The starting design is an antibody Fv set against a YlxR domain-containing protein from Nitratifractor.

Target sequence: MPVKKYPIRMCIACRNREPQHTLIRIQFESGQVMPYRGFGRSSYICRSCSQDSKRIKQLSKRFRIQEDVLVKLLKECTTDG

Starting design: VH: QVQLQHSGGGLEQPGGSLRISCAASGFTVKDSDMSWVRQAPGKGLQWVSTIGSYGGTTHYADSVRGRFTVSRDTSKNMVYLQMNSLRVEDTALYYCVKHYRYNDFWGQGTLVTVSS VL: DIQMTQSPATLSVSPGETVTLSCRASQSVEDNLAWYRHKAGQAPMILVSGASNRASGAPARFSGSGYGTEFTLTITSLQSEDFAVYYCLQQESLLFTFGQGTKVEVK

This is the structural model for those sequences.
């Protein structure tokens, strides 16, 4: 059987592993969370965690960012076209 | 329209200093990942330095670390490369590059010649 | 630093042929790999970024693939403007590295 065609990444919130294209891709620079810039090292959050209020609270503390700002950032990363 | 206009190239002696500049229009350098890339005569492309969009982190190729400094002036919308302790092997056409997601924009380059 | 090795060094081909260029990284760069075409007297042109995303403005005959350490650029039906030098660039961090280039020349 063929090996997986695409990379598997771990969600930094729940630690579940999924194919990279199913995850929300973000980056950090100088301690600030940001949407993926199109290159460079990334971190990943699964869609379930991005919609879970408990996980959002935990992530907002970890990233030192307001919850509403984080929710908006993650929604921007998942909006089609 | 994104435009990158170079200035400051020229002739220097080994051990000398030179600052080259890249004037940006159509975007703000403060919010941009910007690089310097060079090509010596008859050689391939060589990345030199990058200044990052967030926090202004700077990165250098080993061959220039400690001698070159990348910086920007957000009020003038300029990116600079300060080149100190110049060597003959620093002779090249230097490009300013704006990175943007899955694309980029290149200036036409400015020639720096280091010779006795 | 991450070293990038391109192969072949030179490729002699005829117009209309399909070619594949290779790029290998000394360590994983994930999908952070770009391809450039560099024609003499012009600034380099980005063709592909993120390993497989064709850049806007790049002709459809260019396609990229790969992940981790092994990457390819495929050019279908070579045109006259495709006889040039091709570079891969790793962008895994803000510390970039070009490969040494592959020259594609007319047979």
């Amino acid at each position: 059987m063929p090996v997986k065609k695409y990379p598997i990444r771990m969600c930094i919130a729940c630690r579940n592993r999924e194919p990279q294209h199913t995850l929300i891709r973000i980056q950090f620079e100088s301690g600030q969370v940001m949407p993926y810039r199109g290159f460079g090292r990334s971190s990943y959050i699964c869609r379930s965690c991005s919609q879970d209020s408990k996980r959002i609270k935990q992530l907002s503390k970890r990233f030192r960012i307001q919850e509403d700002v984080l929710v908006k950032l993650l929604k921007e990363c998942t909006t089609d076209g | 329209q994104v435009q990158l206009q170079h200035s400051g190239g020229g002739l220097e002696q080994p051990g000398g200093s030179l600052r080259i500049s890249c004037a940006a229009s159509g975007f703000t350098v403060k919010d941009s990942d910007m690089s310097w890339v060079r090509q010596a005569p008859g050689k391939g492309l060589q990345w030199v330095s990058t200044i990052g969009s967030y926090g202004g982190t700077t990165h250098y190729a080993d061959s220039v670390r400690g001698r070159f400094t990348v910086s920007r002036d957000t009020s003038k919308n300029m990116v600079y490369l300060q080149m100190n302790s110049l060597r003959v092997e620093d002779t090249a056409l230097y490009y300013c590059v704006k990175h943007y997601r899955y694309n980029d924009f290149w200036g036409q380059g400015t020639l720096v010649t280091v010779s006795s | 630093d991450i070293q990038m090795t391109q192969s072949p060094a030179t490729l002699s081909v005829s117009p209309g042929e399909t070619v594949t260029l290779s790029c290998r990284a000394s360590q994983s760069v994930e999908d952070n790999l770009a391809w450039y075409r560099h024609k003499a007297g012009q600034a380099p042109m980005i063709l592909v970024s993120g390993a497989s995303n064709r850049a806007s403005g790049a002709p459809a005959r260019f396609s990229g693939s790969g992940y981790g350490t092994e990457f390819t650029l495929t050019i279908t039906s070579l045109q006259s403007e495709d006889f040039a030098v091709y570079y891969c660039l790793q962008q895994e961090s803000l510390l970039f590295t070009f490969g040494q280039g592959t020259k594609v020349e007319v047979k």

Binder residues carry H: (heavy chain) or L: (light chain), and target residues have no prefix. Numbering is sequential along each chain. All structures here are predicted, and each effect comes from a computed assessment of the interface, not a measurement.

The Fv sits over the target loop from Y36 to R41. H:D33, H:H99, L:N32, L:Q91, L:L94 and L:F96 gather around F39, while H:D33, L:D31 and L:E92 form salt bridges with R37, R25 and R41, respectively. At the edges, H:Y54 lies against E29 and M34, and framework residue L:Y67 meets P7 and R9. This design is the first reference, the best so far, on which mutations are made and judged.

## Design 1

In H:G55→D + L:D31→N, the glycine has no lasting target contact, while the aspartate hydrogen-bonds to Q20 and pairs with R25. The design comes out behind in the prediction. Its pose is too uncertain to read contacts from. Asparagine cannot form the salt bridge, a plausible cost, but either mutation could be responsible.

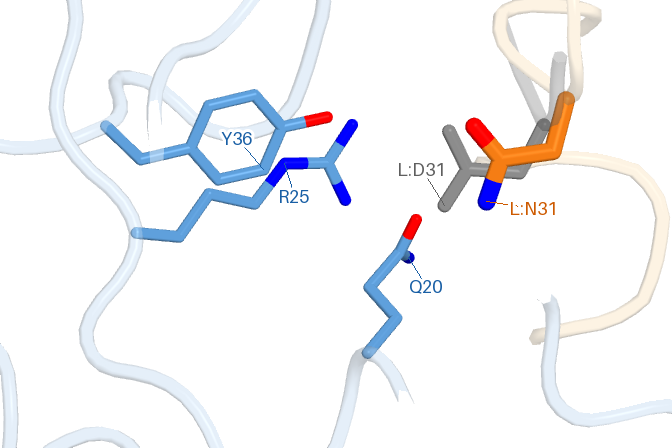
L:D31→N near Q20, R25 and Y36, with the old side chain gray, the new one orange and target residues blue. Throughout, dashed lines are the polar contacts of just the one model drawn; a bond that most other predictions lack is treated as absent in the text.

## Design 2

H:S53→D + L:S93→M replaces two serines, the first grazing E29 and R37 and the second G40. Predicted binding is weaker, and no reliable pose emerges. A new carboxylate near E29 may be repelled, or methionine may crowd the loop.

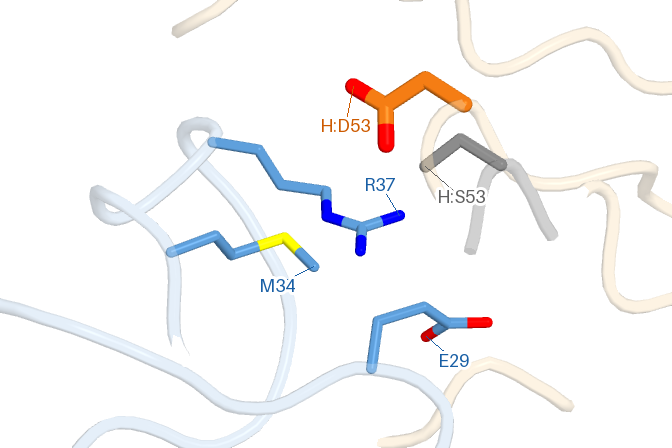
H:S53→D with E29, M34 and R37.

## Design 3

H:D33→E + H:R101→Y + L:N32→S alters the grip on the central loop. H:D33 contacts R37 and F39, H:R101 bonds to the backbone of Y36 and R37, and L:N32 touches F39 and bonds to Y36 and the G40 backbone. The prediction puts this design behind, with its placement unresolved. Polar bonds depend on reach, so lengthening one side chain and shortening another may spoil them.

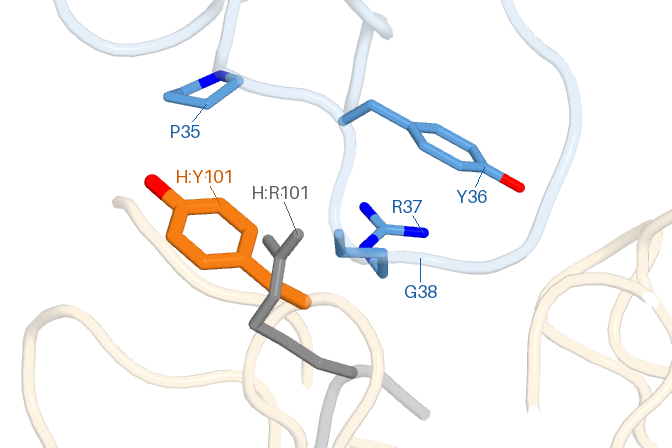
H:R101→Y beside P35, Y36, R37 and G38.

## Design 4

L:F96→N removes a ring that rests against F39. Predicted binding weakens. There is no dependable pose to inspect, but a small polar amide is probably a poor substitute for that aromatic surface.

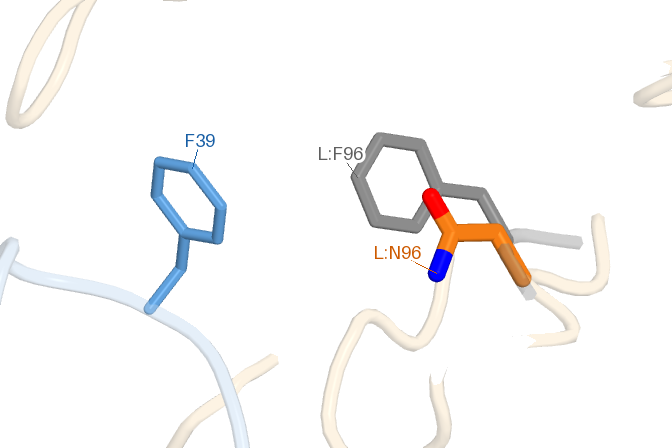
L:F96→N next to F39.

## Design 5

L:S93→P changes only the serine that brushes G40. This design falls behind in the prediction and has no settled pose. Serine's slight contact hardly explains the loss. Proline may instead distort CDR-L3, whose neighbouring residues bond to the target backbone.

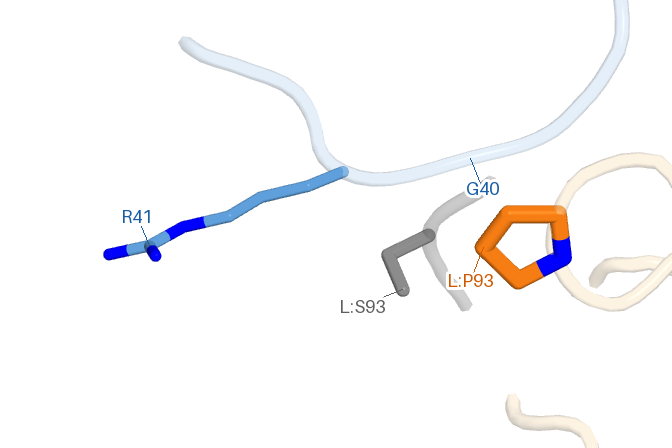
L:S93→P near G40 and R41.

## Design 6

L:L94→G strips away a side chain that lies against F39. Modelled binding is weaker, and the arrangement of the complex is unclear. Glycine likely leaves F39 less covered and makes the binder loop more flexible.

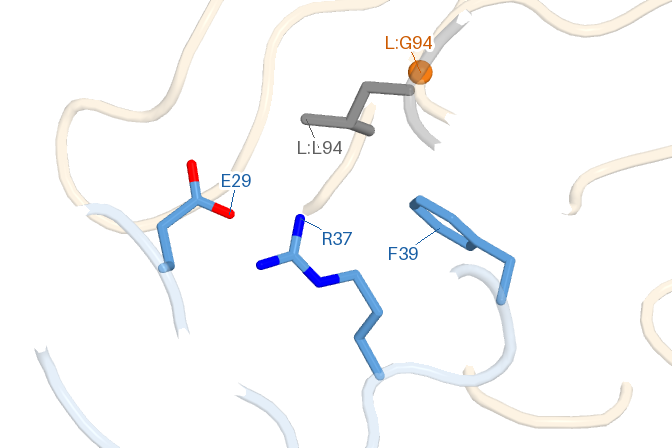
L:L94→G with E29, R37 and F39.

## Design 7

In H:S53→Y + H:Y102→F + L:D31→F, the serine skims E29 and R37, the tyrosine leans on Y36, and the aspartate holds Q20 and R25. The result trails the reference in the prediction, without a trustworthy pose. Phenylalanine cannot make the aspartate's polar bonds, though the other mutations may also contribute.

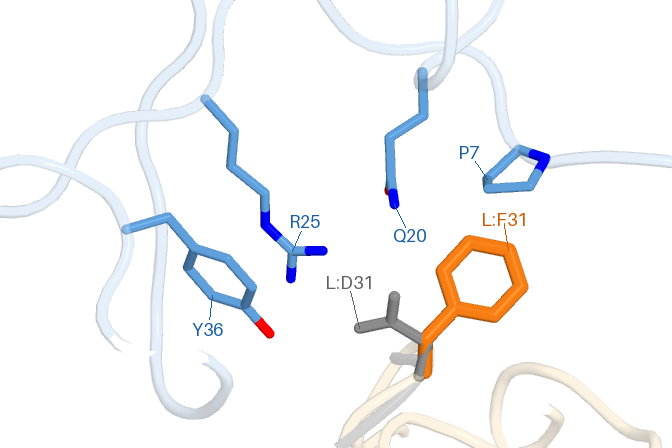
L:D31→F overlaid on the reference pose, with P7, Q20, R25 and Y36.

## Design 8

H:D33→Q + L:D31→S + L:E92→M replaces the acidic partners of R37, R25 and R41. Binding is predicted to be weaker, and the docking is uncertain. Neutral side chains presumably suit this arginine-rich surface less well, but the separate costs are unknown.

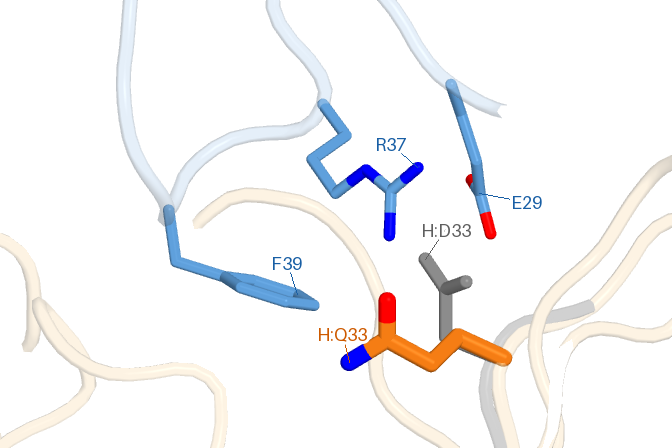
H:D33→Q overlaid on the reference pose, with E29, R37 and F39.

## Design 9

H:G55→Q + L:E30→W enlarges a glycine with no regular contact and a glutamate that only grazes R9. The design comes out behind in the prediction, with no clear pose. The old contacts do not explain this, though tryptophan may be too bulky here.

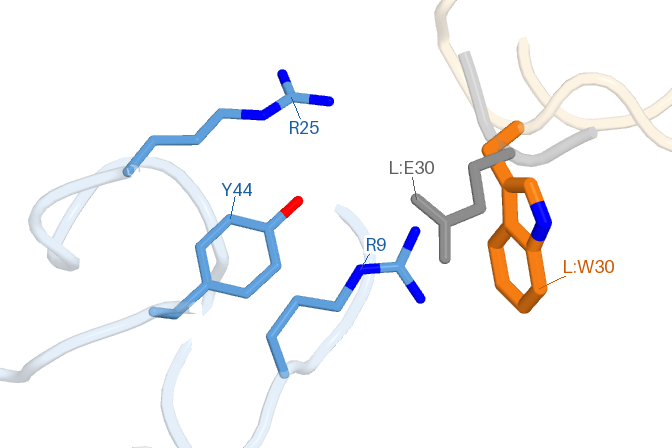
L:E30→W near R9, R25 and Y44.

## Design 10

H:G55→L + L:E92→K + L:F96→T changes the same glycine, the glutamate paired with R41 and the ring against F39. Predicted binding is again weaker, and the Fv cannot be placed reliably. Lysine could repel R41, and threonine offers F39 less surface than phenylalanine.

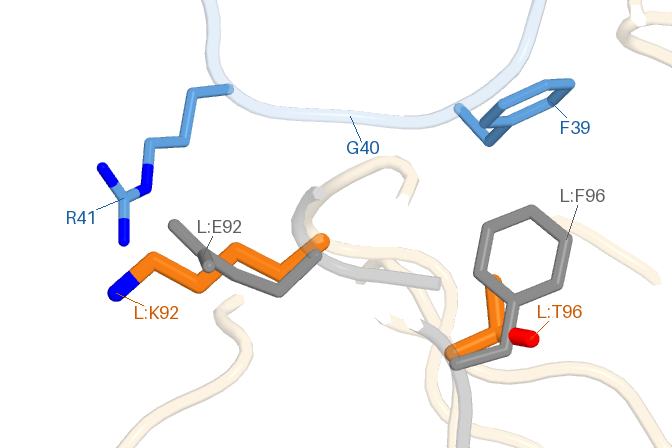
L:E92→K and L:F96→T overlaid on the reference pose, with F39, G40 and R41.

## Design 11

H:D33→N + L:F96→Y modifies two neighbours of F39, the first also paired with R37. The prediction places it behind and leaves its pose in doubt. Both mutations are conservative, yet the lost charge or the added hydroxyl may be enough to upset a close fit.

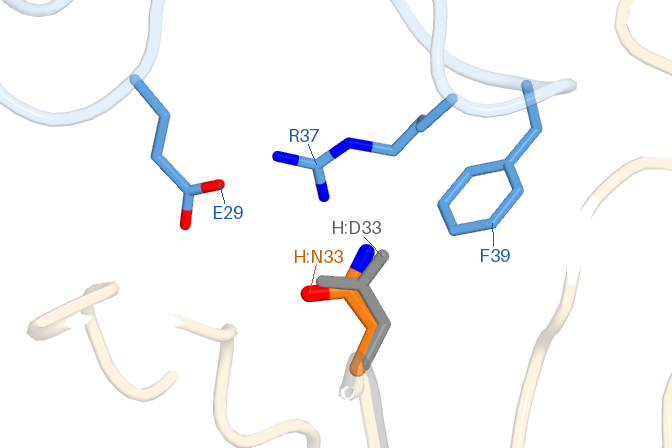
H:D33→N overlaid on the reference pose, with E29, R37 and F39.

## Design 12

L:E30→S shortens and neutralizes the glutamate at the edge of R9. It comes out ahead in the prediction and becomes the reference. Serine still only grazes R9, and H:D33 stops packing against R37 while keeping its salt bridge. These contacts do not explain the gain, though a small side chain may fit this edge more easily.

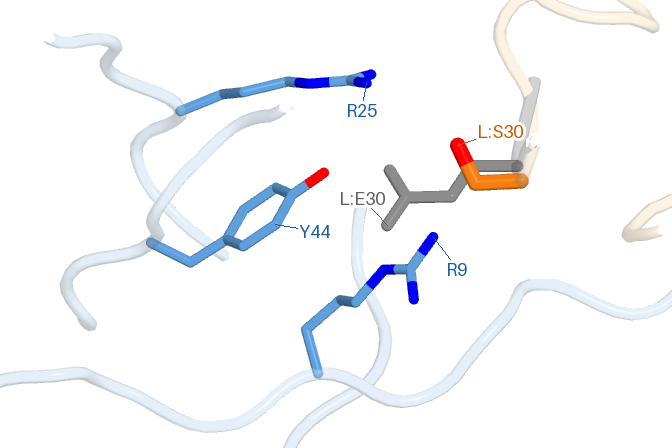
L:E30→S near R9, R25 and Y44.

## Design 13

In H:G52→L + L:Q91→K, the glycine lightly touches E29, while the glutamine lies against F39 and shares a backbone hydrogen bond with G40. Predicted binding is stronger, and both mutations are carried forward.

H:L52 now reaches F39, and L:K91 keeps glutamine's contacts while adding a bond to the G38 backbone. Elsewhere, H:Y54 meets S30, H:Y102 bonds to R25 and L:S30 bonds to R9, although L:E92 loses its salt bridge. Fuller enclosure of F39 and the new bond to the loop could each account for the gain.

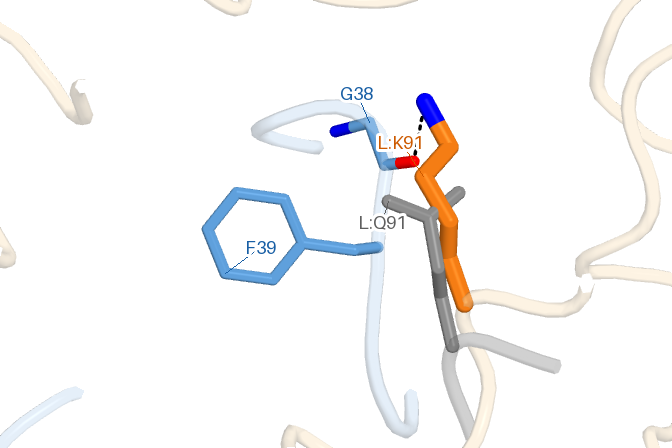
L:Q91→K beside G38 and F39.

## Design 14

H:L52→Y + H:R101→N + L:S30→H changes the leucine against F39, the serine bonded to R9, and the arginine that now rests on P35 and bonds backbone to backbone with R37. This design lands far behind in the prediction, with no credible pose. The new rings may crowd their sites, and asparagine lacks arginine's long packing surface.

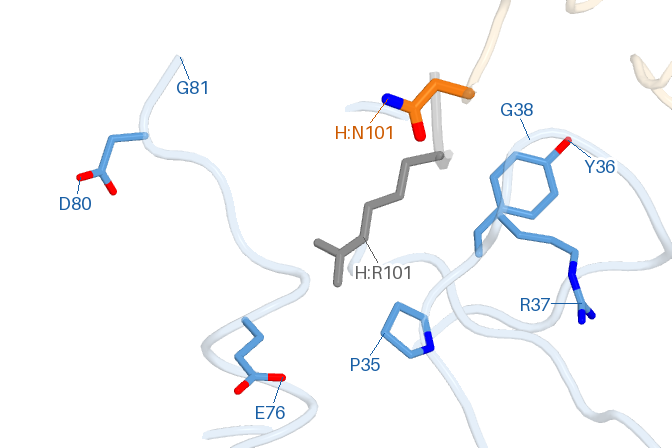
H:R101→N with P35 through G38, E76, D80 and G81.

## Design 15

H:D33→Q + H:R101→E + L:K91→M alters the partner of R37, the arginine on P35 and the lysine contacting G38 through G40. Predicted binding is much weaker, and the pose is undetermined. Glutamine gives up a salt bridge, methionine cannot make lysine's side-chain bond, and glutamate reverses a charge. Any of these could matter.

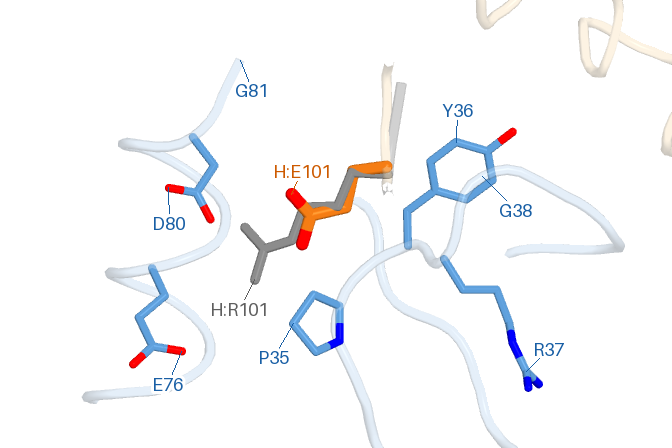
H:R101→E overlaid on the reference pose, with P35 through G38, E76, D80 and G81.

## Design 16

In H:S53→A + H:Y100→E + H:D104→E, the serine and tyrosine just brush R37, and the aspartate makes no persistent contact. The design moves ahead in the prediction and is the new reference.

H:E100 only skims R37 and G38, while H:A53 and H:E104 have no lasting contacts. H:L52 gains packing against R37, and H:Y54 against Q32 and M34. H:R101 loses its backbone bond with R37, and H:Y102 releases R25 and Y36. The benefit may be indirect, from repositioned loops or added negative charge near R37, and no single mutation can be credited.

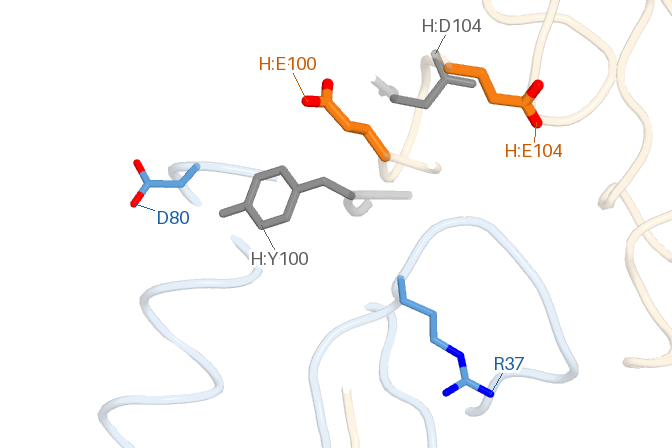
H:Y100→E and H:D104→E with R37 and D80.

## Design 17

L:D31→G + L:E92→D removes the side chain holding Q20 and R25 and shortens a glutamate that now only grazes G40 and R41. The prediction puts it far behind. L:D92 forms a salt bridge with R41, and H:R101 gains one with D80, but L:G31 has no stable contact and L:N32 no longer packs against F39. The new ion pairs apparently cannot offset these losses, with the missing aspartate the likeliest cause.

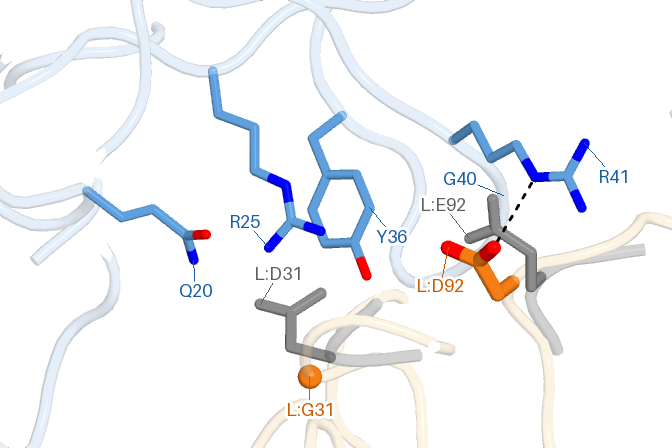
L:E92→D and L:D31→G with Q20, R25, Y36, G40 and R41.

## What the target wants

Design 16 is the best overall, carrying H:G52→L + H:S53→A + H:Y100→E + H:D104→E + L:E30→S + L:Q91→K. Its predicted binding is much stronger than that of the starting design, and its interface is modelled with moderate confidence.

Final design: VH: QVQLQHSGGGLEQPGGSLRISCAASGFTVKDSDMSWVRQAPGKGLQWVSTILAYGGTTHYADSVRGRFTVSRDTSKNMVYLQMNSLRVEDTALYYCVKHERYNEFWGQGTLVTVSS VL: DIQMTQSPATLSVSPGETVTLSCRASQSVSDNLAWYRHKAGQAPMILVSGASNRASGAPARFSGSGYGTEFTLTITSLQSEDFAVYYCLQKESLLFTFGQGTKVEVK

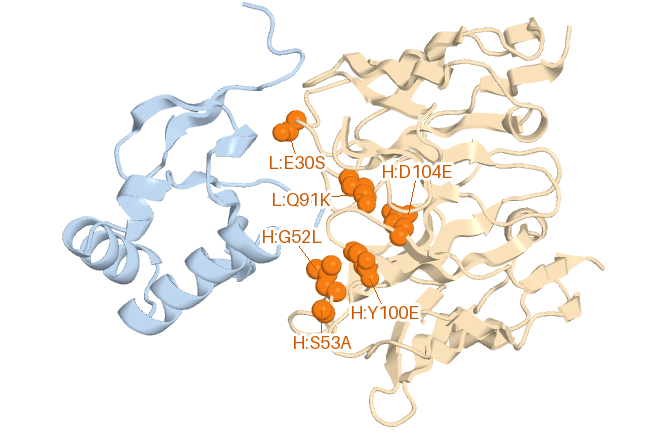
The whole final complex, with the target pale blue, the binder pale orange and side chains that differ from the start as orange spheres.

The predictions favor a close enclosure of F39, with nonpolar side chains at H:L52, L:L94 and L:F96, joined by H:D33 and H:H99. Around it, they favor polar partners for the loop: L:N32 for Y36 and the G40 backbone, L:K91 for G40, and H:R101 for the Y36 backbone. The tyrosines H:Y54 and L:Y67 cover the flanks, though neither was varied.

They also favor aspartate at L:31, facing Q20 and R25, and at H:33. Every design replacing either falls behind, although always with other mutations present. Small side chains appear to suit L:30 and H:53.

The clearest changes to avoid are L:F96→N and L:L94→G, which uncover F39, and L:S93→P within the contacting loop. Bulky rings at L:30, H:52 or H:53 and replacements of H:G55 or H:R101 are suspect on less direct evidence. Extra salt bridges are not favored when they come at the expense of the contacts with Q20, R25 and F39.